# Designing an antibody against ribosomal protein uS17

The target is uS17, an RNA-binding protein of the small ribosomal subunit, here from the TACK group of archaea.

Target sequence: MSLRKLPDYIVRDVNPPSSECNDKNCPWHGKINLRKGILEGEVISTKMTGTVTVLVEYLLYSKKYNRYERRRSKIHAHLPPCITVKEGDKVRIAEVRRLAKTVSHVVVGTLSKQS

The site lies mostly on beta strands, where lysines and arginines mix with hydrophobic and acidic side chains. The binder is an antibody variable fragment, numbered sequentially along each chain.

Starting design: VH: QVQLQQSGAELVKPGASVKLSCKASGYDDMFGEMYWVKQRPGQGLEWIGEINLNDGSTNFNEKFKSKATLTVDKSSSTAYMQLSSLTSEDSAVYYCTRGYPSEYWGQGTLVTVSA VL: DIQMTQSPASLSVSVGETVTITCRASENVYNELAWYQQKQGKSPQLLVYAAKKLQDGVPSRFSGSGSGTQYSLKINSLQSEDFGSYYCQHDSRLPYTFGGGTKLEIK

Computed backbone of the complex, before any changes:
């Protein structure tokens, strides 16, 4: 495996990939630049095209109401072939350059601490 | 709560254009997409298109691609939809929505196209 | 485009009855399906997302089911506030089309 030097905040509690791959968009085996947008969520759909749909919930601070409010978003993420997921899995995703019309994230891996 | 405040009702003549606004209040949340939805009187819902609030990229239902233009002003957290070359078929209530899938809906803007 | 065929187009039922509304997609939507309720004169409100997940604040008498191309919304023991129009919508691939709607009326 080449280029495994990812920052701790990206790989902490993440299960390592189960195999090697030649995907240049893979955070572990490719050269794709991971941006600061790191999110965690639940896989709600796996499609045959190497894309997953991830449901992300996050807290947004409201200055007007001086409190946090829960928000929900859907994110399409590229799934490298070296990472296996199923519906219901908790995953970490990282923001990358736009890879497709609706894909701007990549799956880093499944989360081990709660599974 | 996320609140989506839409602009007021519009009465316009055929051939004119109209620009509708949708403002989120209480948050600096530019994450994700805003959808626009059309509903003619007594009829169902039609998905018009979306705009990514972070980068301004858009996707449209082909039916509306030449009719609608979507923009966003990040500094005011306001999105806009311009409808051009209006006809009686454009008389409808127009909604903006946020969250996954459409968790939050504006109150709707009535557009009436009348000779 | 994915076509969403919703049935029935309308129903006339009494309070306390159980209702099932169906939504058929022209292709697999991979459980990326939502249900909305719209009362007359109001904006739509989300009931169910991801085929089966109940939106916060929605009564448990509402439930979603299905997979692939066939999805259903079930309303157990209808209440008077449940009358209105119901719409399914997929968000599997662009464009994110709605079903034609089901109008639920008091018998």
């Amino acid at each position: 495996m080449s280029l495994r030097k990812l920052p701790d905040y990206i790989v902490r509690d993440v299960n390592p990939p189960s195999s090697e791959c030649n995907d240049k968009n893979c955070p572990w085996h490719g050269k794709i630049n991971l941006r600061k947008g790191i999110l965690e969520g639940e896989v709600i759909s796996t499609k045959m095209t190497g894309t997953v749909t991830v449901l992300v919930e996050y807290l947004l601070y409201s200055k007007k109401y001086n409190r946090y409010e829960r928000r929900r978003s859907k994110i399409h993420a590229h799934l490298p072939p070296c990472i296996t997921v199923k519906e219901g899995d908790k995953v970490r995703i990282a923001e990358v350059r736009r890879l497709a019309k609706t894909v701007s994230h990549v799956v880093v891996g499944t989360l081990s601490k709660q599974s | 709560q996320v609140q989506l405040q839409q602009s007021g009702a519009e009465l316009v003549k055929p051939g004119a254009s109209v620009k509708l606004s949708c403002k989120a209040s209480g948050y600096d949340d530019m994450f994700g997409e805003m959808y626009w939805v059309k509903q003619r009187p007594g009829q169902g819902l039609e998905w018009i298109g979306e705009i990514n609030l972070n980068d301004g990229s858009t996707n449209f239902n082909e039916k509306f691609k030449s009719k609608a233009t979507l923009t966003v002003d990040k500094s005011s957290s306001t999105a806009y939809m311009q409808l051009s070359s209006l006809t009686s078929e454009d008389s409808a209530v127009y909604y903006c929505t946020r969250g996954y899938p459409s968790e939050y809906w504006g109150q709707g803007t009535l557009v009436t196209v009348s000779a | 485009d994915i076509q969403m065929t919703q049935s029935p187009a309308s129903l006339s039922v009494s309070v306390g009855e159980t209702v099932t509304i169906t939504c058929r997609a022209s292709e697999n939507v991979y459980n990326e399906l939502a249900w909305y309720q719209q009362k007359q004169g109001k904006s739509p409100q989300l009931l169910v997302y991801a085929a089966k997940k109940l939106q916060d604040g929605v009564p448990s008498r509402f439930s979603g089911s299905g997979s692939g191309t066939q999805y259903s919304l079930k309303i157990n023991s209808l209440q008077s506030e449940d009358f209105g129009s119901y719409y399914c919508q997929h968000d599997s691939r662009l464009p994110y089309t709605f079903g034609g709607g089901t109008k639920l009326e008091i018998k």

All structures and outcomes here come from computation, and none has been measured. Each variant is built on, and compared with, the current lead, which at first is the starting design.

## Histidine in place of light-chain Asn31

Predicted binding is essentially unchanged. The asparagine only grazes target Glu87, whereas histidine hydrogen-bonds to it. A surface hydrogen bond may do little more than replace bonds to water. The change is not kept.

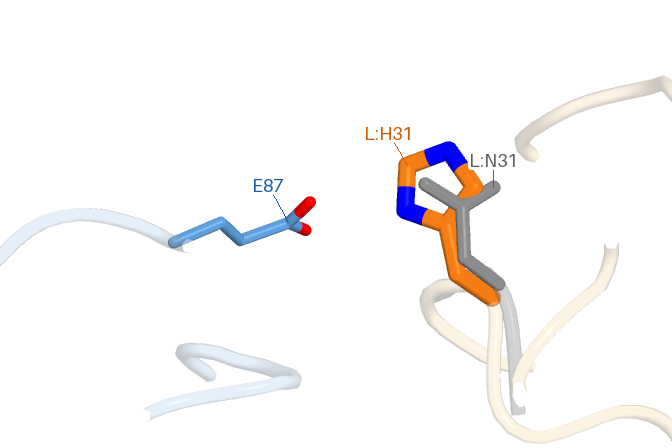
Histidine in place of light-chain Asn31 beside target Glu87, with the old side chain gray, the new one orange and the target blue. Throughout, dashed lines are the polar contacts of just the one model drawn; the description keeps to bonds found in a majority of the models.

## Leucine in place of heavy-chain Tyr100

This variant underperforms badly in silico and is dropped. The tyrosine, in the third heavy-chain binding loop, rests against target Ile44, Leu55, Arg72, Ser73 and Lys74, and its backbone hydrogen-bonds to Arg72. With leucine, the model finds no reliable complex. The smaller side chain probably cannot cover the same surface.

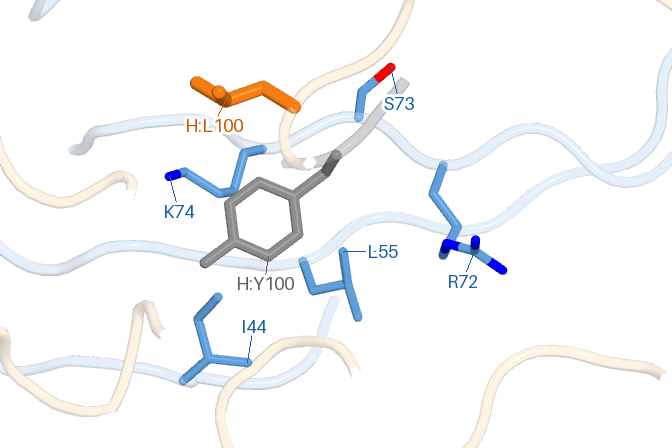
Leucine in place of heavy-chain Tyr100, with target Ile44, Leu55, Arg72, Ser73 and Lys74.

## Asparagine in place of heavy-chain Phe31, tyrosine in place of heavy-chain Asp55, glutamate in place of light-chain Gln55

Together these leave predicted binding about level, so the current lead stays. The glutamate turns a hydrogen bond with target Arg72 into a salt bridge. The heavy-chain changes give up packing on target Tyr58 and Ser73 and a salt bridge to target Arg98. Elsewhere, light-chain Glu32 loses hydrogen bonds to target Ser45 and Thr53. Gains and losses may cancel.

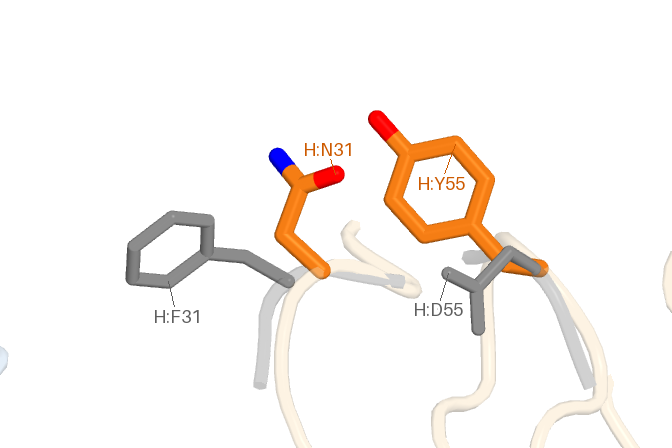
Asparagine and tyrosine in place of heavy-chain Phe31 and Asp55, with the old binder laid onto the new pose.

## Lysine in place of heavy-chain Tyr27, threonine in place of heavy-chain Tyr100, threonine in place of light-chain Ser92

Predicted binding is greatly reduced, and the set is discarded. In the current lead, Tyr27 lies against target Leu60, Ser62 and Glu69, and Ser92 hydrogen-bonds to target Lys47. The variant cannot be placed with confidence. Losing Tyr100 is a plausible cause, given the leucine result, but the other changes may contribute.

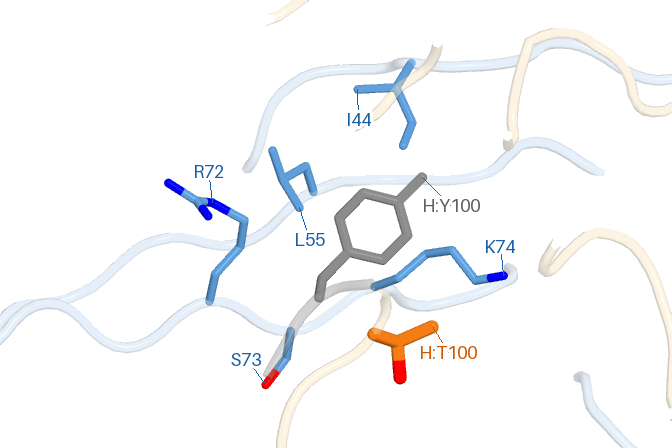
Threonine in place of heavy-chain Tyr100, with target Ile44, Leu55 and Arg72 to Lys74.

## Asparagine in place of heavy-chain Phe31

Made alone, this change improves predicted binding, and the variant becomes the current lead. Phenylalanine touches target Tyr58 and Ser73, while asparagine makes no lasting contact. Light-chain Ala50 now meets target Ile44, although heavy-chain Tyr27 leaves target Leu60 and light-chain Glu32 no longer packs against target Ser45.

The contacts do not clearly explain the gain, though the antibody may settle differently without the ring. The result also suggests that the earlier companion changes, one or both, offset this benefit.

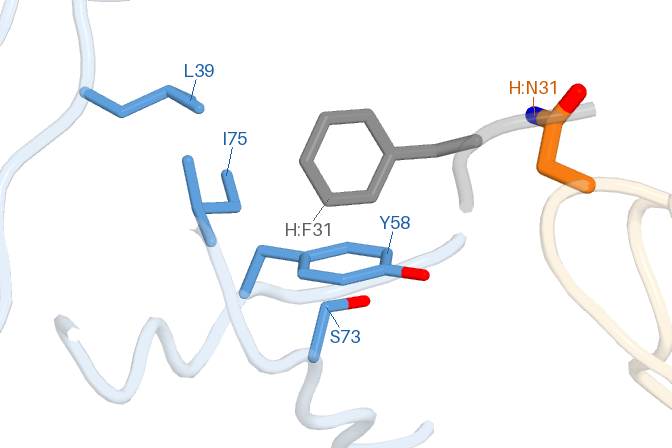
Asparagine in place of heavy-chain Phe31, with target Leu39, Tyr58, Ser73 and Ile75.

## Leucine in place of heavy-chain Asp29, methionine in place of light-chain Asn31, tryptophan in place of light-chain Asp91

This combination is expected to be a much weaker binder and is not kept. Leucine loses the contact with target Leu60, and methionine loses the hydrogen bond that light-chain Asn31 now makes to target Glu87. Tryptophan retains a backbone hydrogen bond to target Lys74 but cannot form the aspartate's salt bridge. That lost charge pairing may matter, although no change is isolated here.

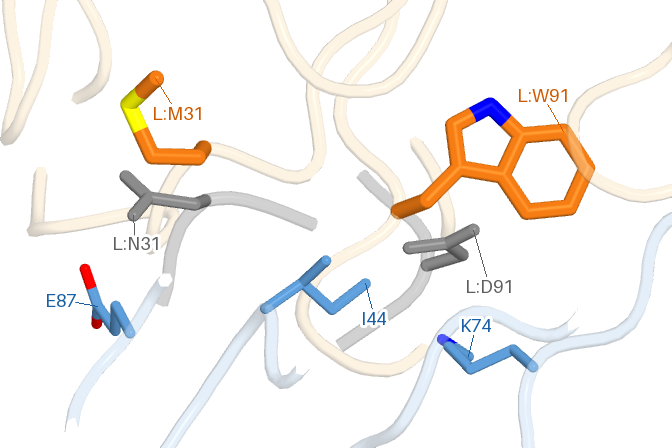
Tryptophan and methionine in place of light-chain Asp91 and Asn31, with target Ile44, Lys74 and Glu87.

## Tryptophan in place of heavy-chain Tyr27, alanine in place of heavy-chain Tyr100, arginine in place of light-chain Glu32

By the model, this variant is far less likely to bind, and it is set aside. In the current lead, Tyr27 touches target Tyr65, and Glu32 forms salt bridges with target Lys47 and Lys74. No dependable complex emerges after the changes. Alanine removes the broad Tyr100 ring and arginine reverses a charge, so either could be responsible.

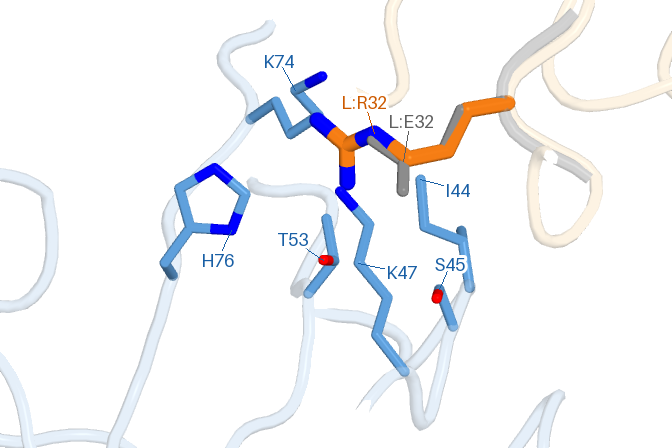
Arginine in place of light-chain Glu32, laid onto the earlier pose near target Lys47, Thr53 and Lys74.

## Glycine in place of heavy-chain Asp28

Predicted binding holds steady. The aspartate only brushes target Arg71, and glycine has no consistent contact, so there seems to be little to lose. The current lead keeps Asp28.

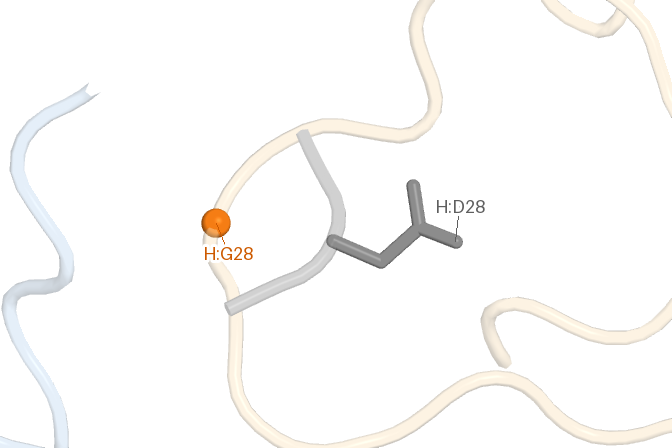
Glycine in place of heavy-chain Asp28, with the old binder laid onto the new pose.

## Aspartate in place of light-chain Ser92

The variant roughly matches the current lead in silico and is not adopted. A backbone hydrogen bond to target Lys47 gives way to a salt bridge. That lysine already pairs with light-chain Glu32, so another acid may add little.

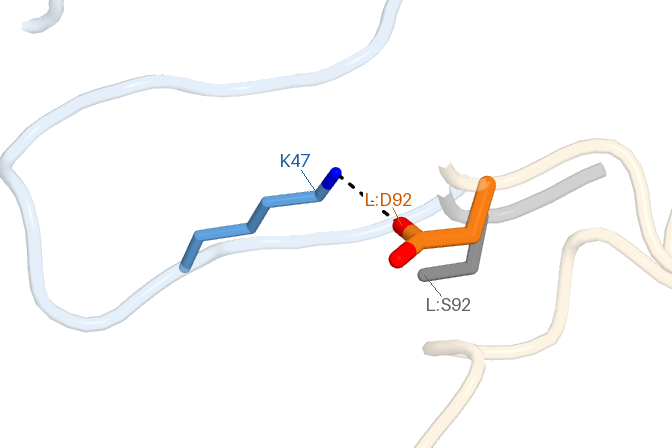
Aspartate in place of light-chain Ser92, beside target Lys47.

## Isoleucine in place of heavy-chain Asp29

There is no real shift in predicted binding, and Asp29 stays. The aspartate rests on target Leu60, but isoleucine, although hydrophobic, makes no steady contact. This piece of packing appears dispensable.

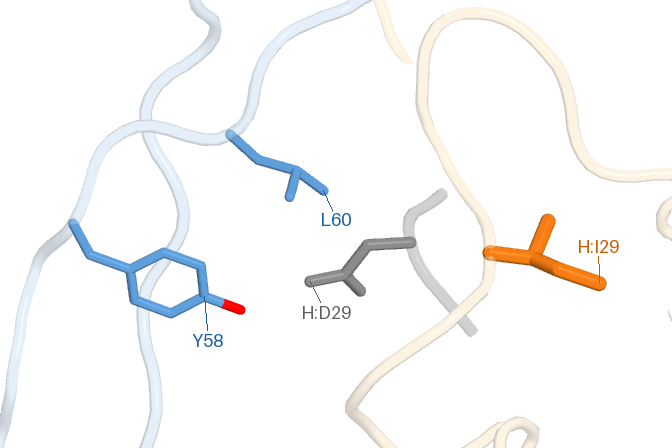
Isoleucine in place of heavy-chain Asp29, with target Tyr58 and Leu60.

## Arginine in place of light-chain Glu32

Predicted binding is sharply reduced, so Glu32 remains. Glutamate bridges target Lys47 and Lys74, whereas the arginine variant has no trustworthy bound arrangement. A positive charge between these lysines probably turns attraction into repulsion. This change alone could account for the earlier combined result.

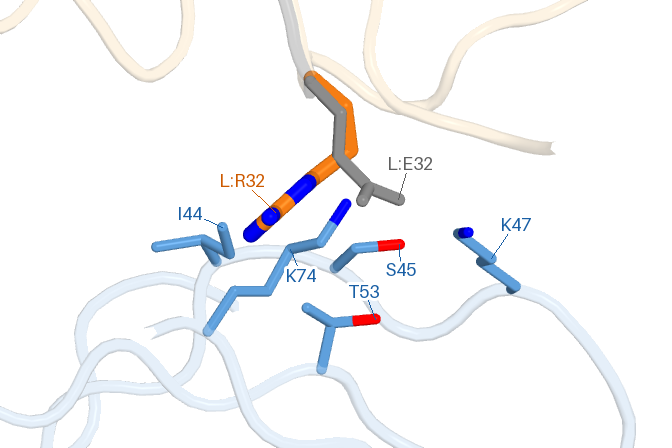
Arginine in place of light-chain Glu32, laid onto the earlier pose near target Ser45, Lys47 and Lys74.

## Methionine in place of light-chain Ser92

The model finds this variant about as likely to bind, and it is not kept. Methionine leans on target Lys47 instead of hydrogen-bonding to it, while heavy-chain Tyr100 loses contact with target Ser73. Position 92 seems to accept quite different chemistries.

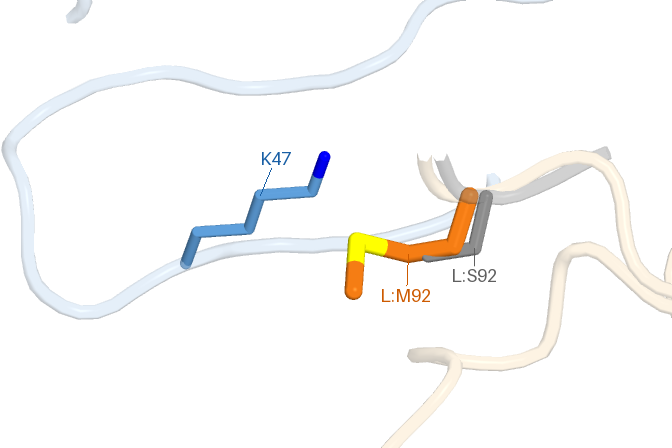
Methionine in place of light-chain Ser92, beside target Lys47.

## Tyrosine in place of light-chain Lys53

Predicted binding is about the same, and Lys53 stays. Lysine forms a salt bridge with target Glu42 and touches target Leu55. Tyrosine instead hydrogen-bonds to Glu42 and lies against it. Nearby, light-chain Tyr49 reaches target Leu55, and light-chain Asn31 bonds to the backbone of target Ile44. The exchange appears even.

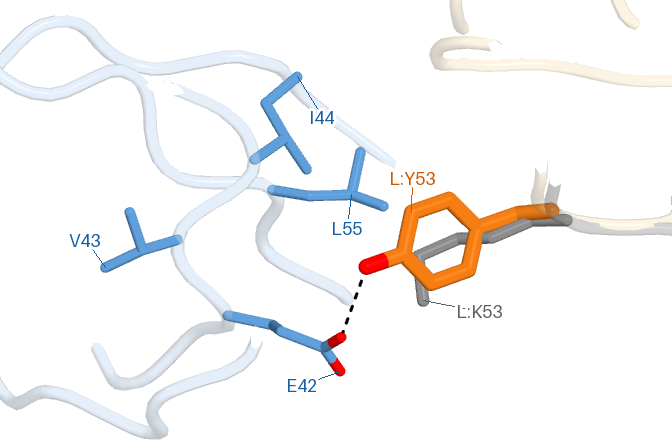
Tyrosine in place of light-chain Lys53, with target Glu42, Val43, Ile44 and Leu55.

## Phenylalanine in place of heavy-chain Tyr27, aspartate in place of heavy-chain Tyr100, asparagine in place of light-chain Glu32

This set underperforms by a wide margin in silico and is dropped. Its placement is too uncertain to give new contacts. Aspartate probably suits target Leu55 poorly compared with the tyrosine ring, and neutral asparagine cannot form salt bridges with the target lysines. Their separate costs are unknown.

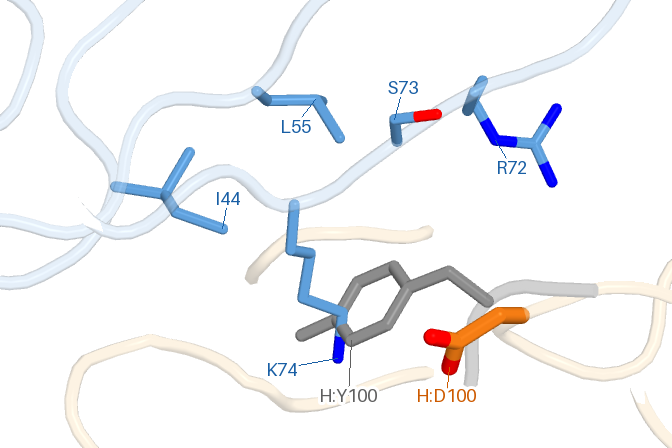
Aspartate in place of heavy-chain Tyr100, with target Ile44, Leu55 and Arg72 to Lys74.

## Phenylalanine in place of both heavy-chain Tyr27 and Tyr100, glutamine in place of light-chain Glu32

A far weaker binder is expected, and the current lead stands. These changes roughly preserve shape, yet no convincing complex forms. The missing charge beside target Lys47 and Lys74 may be responsible, as may either missing tyrosine hydroxyl.

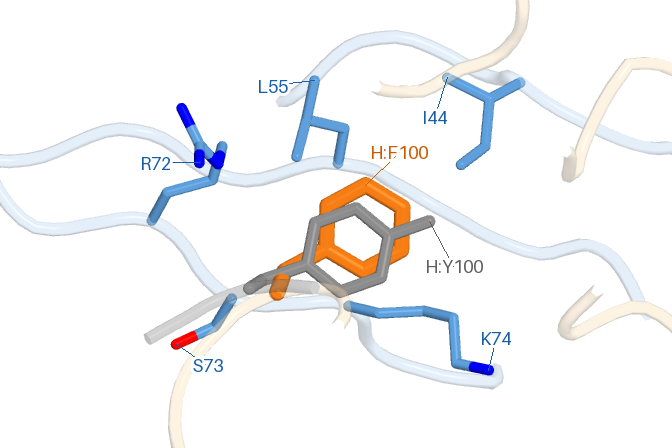
Phenylalanine in place of heavy-chain Tyr100, with target Ile44, Leu55 and Arg72 to Lys74.

## Threonine in place of heavy-chain Ser57, glycine in place of light-chain Tyr30, glutamate in place of light-chain Gln55

This variant outperforms the current lead in silico, and all three changes are kept. Heavy-chain position 57 has no stable target contact before or after. Glycine trades the tyrosine's packing on target Lys47 for a backbone hydrogen bond to target Ser45. Glutamate again converts the hydrogen bond with target Arg72 into a salt bridge.

Along the light chain, Asn28 now touches target Lys47, and Asn31 bonds to the backbone of target Ile44. Light-chain Ser92 bonds to Lys47 through its side chain instead of its backbone, while light-chain Glu32 loses its bridge to that lysine. Glycine may let the loop approach more closely, but no single change can be credited.

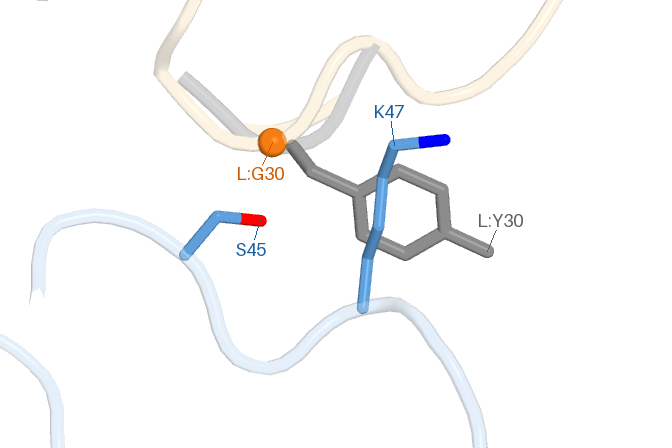
Glycine in place of light-chain Tyr30, with target Ser45 and Lys47.

## What the target wants from a binder

That last variant is the best overall, with a confidently modelled interface and much better predicted binding than the start. It carries heavy-chain Asn31 and Thr57 and light-chain Gly30 and Glu55.

Final design: VH: QVQLQQSGAELVKPGASVKLSCKASGYDDMNGEMYWVKQRPGQGLEWIGEINLNDGTTNFNEKFKSKATLTVDKSSSTAYMQLSSLTSEDSAVYYCTRGYPSEYWGQGTLVTVSA VL: DIQMTQSPASLSVSVGETVTITCRASENVGNELAWYQQKQGKSPQLLVYAAKKLEDGVPSRFSGSGSGTQYSLKINSLQSEDFGSYYCQHDSRLPYTFGGGTKLEIK

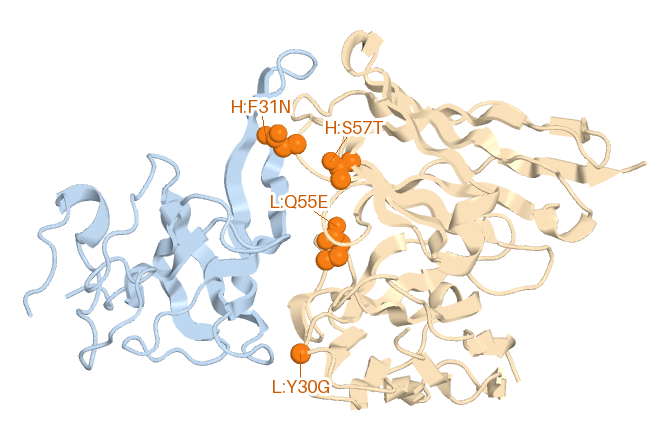
The final complex, with the target pale blue, the binder pale orange and the changed side chains as orange spheres.

The predictions favor tyrosine at heavy-chain position 100, lying across target Leu55, Arg72 and Lys74. Around it they favor acids facing the target's positive charges: light-chain Glu32 and Asp91 at Lys74, and heavy-chain Glu103 and light-chain Glu55 at Arg72. The evidence is firmest for Tyr100 and Glu32, where single replacements greatly reduce predicted binding.

The model also prefers asparagine to phenylalanine at heavy-chain position 31 and, within a combination, glycine at light-chain position 30. Heavy-chain positions 28 and 29 and light-chain positions 53 and 92 tolerate the single changes tried, without gain.

The predictions argue against shrinking Tyr100 or putting a positive charge at Glu32 and, less certainly, against neutralizing Glu32 or Asp91.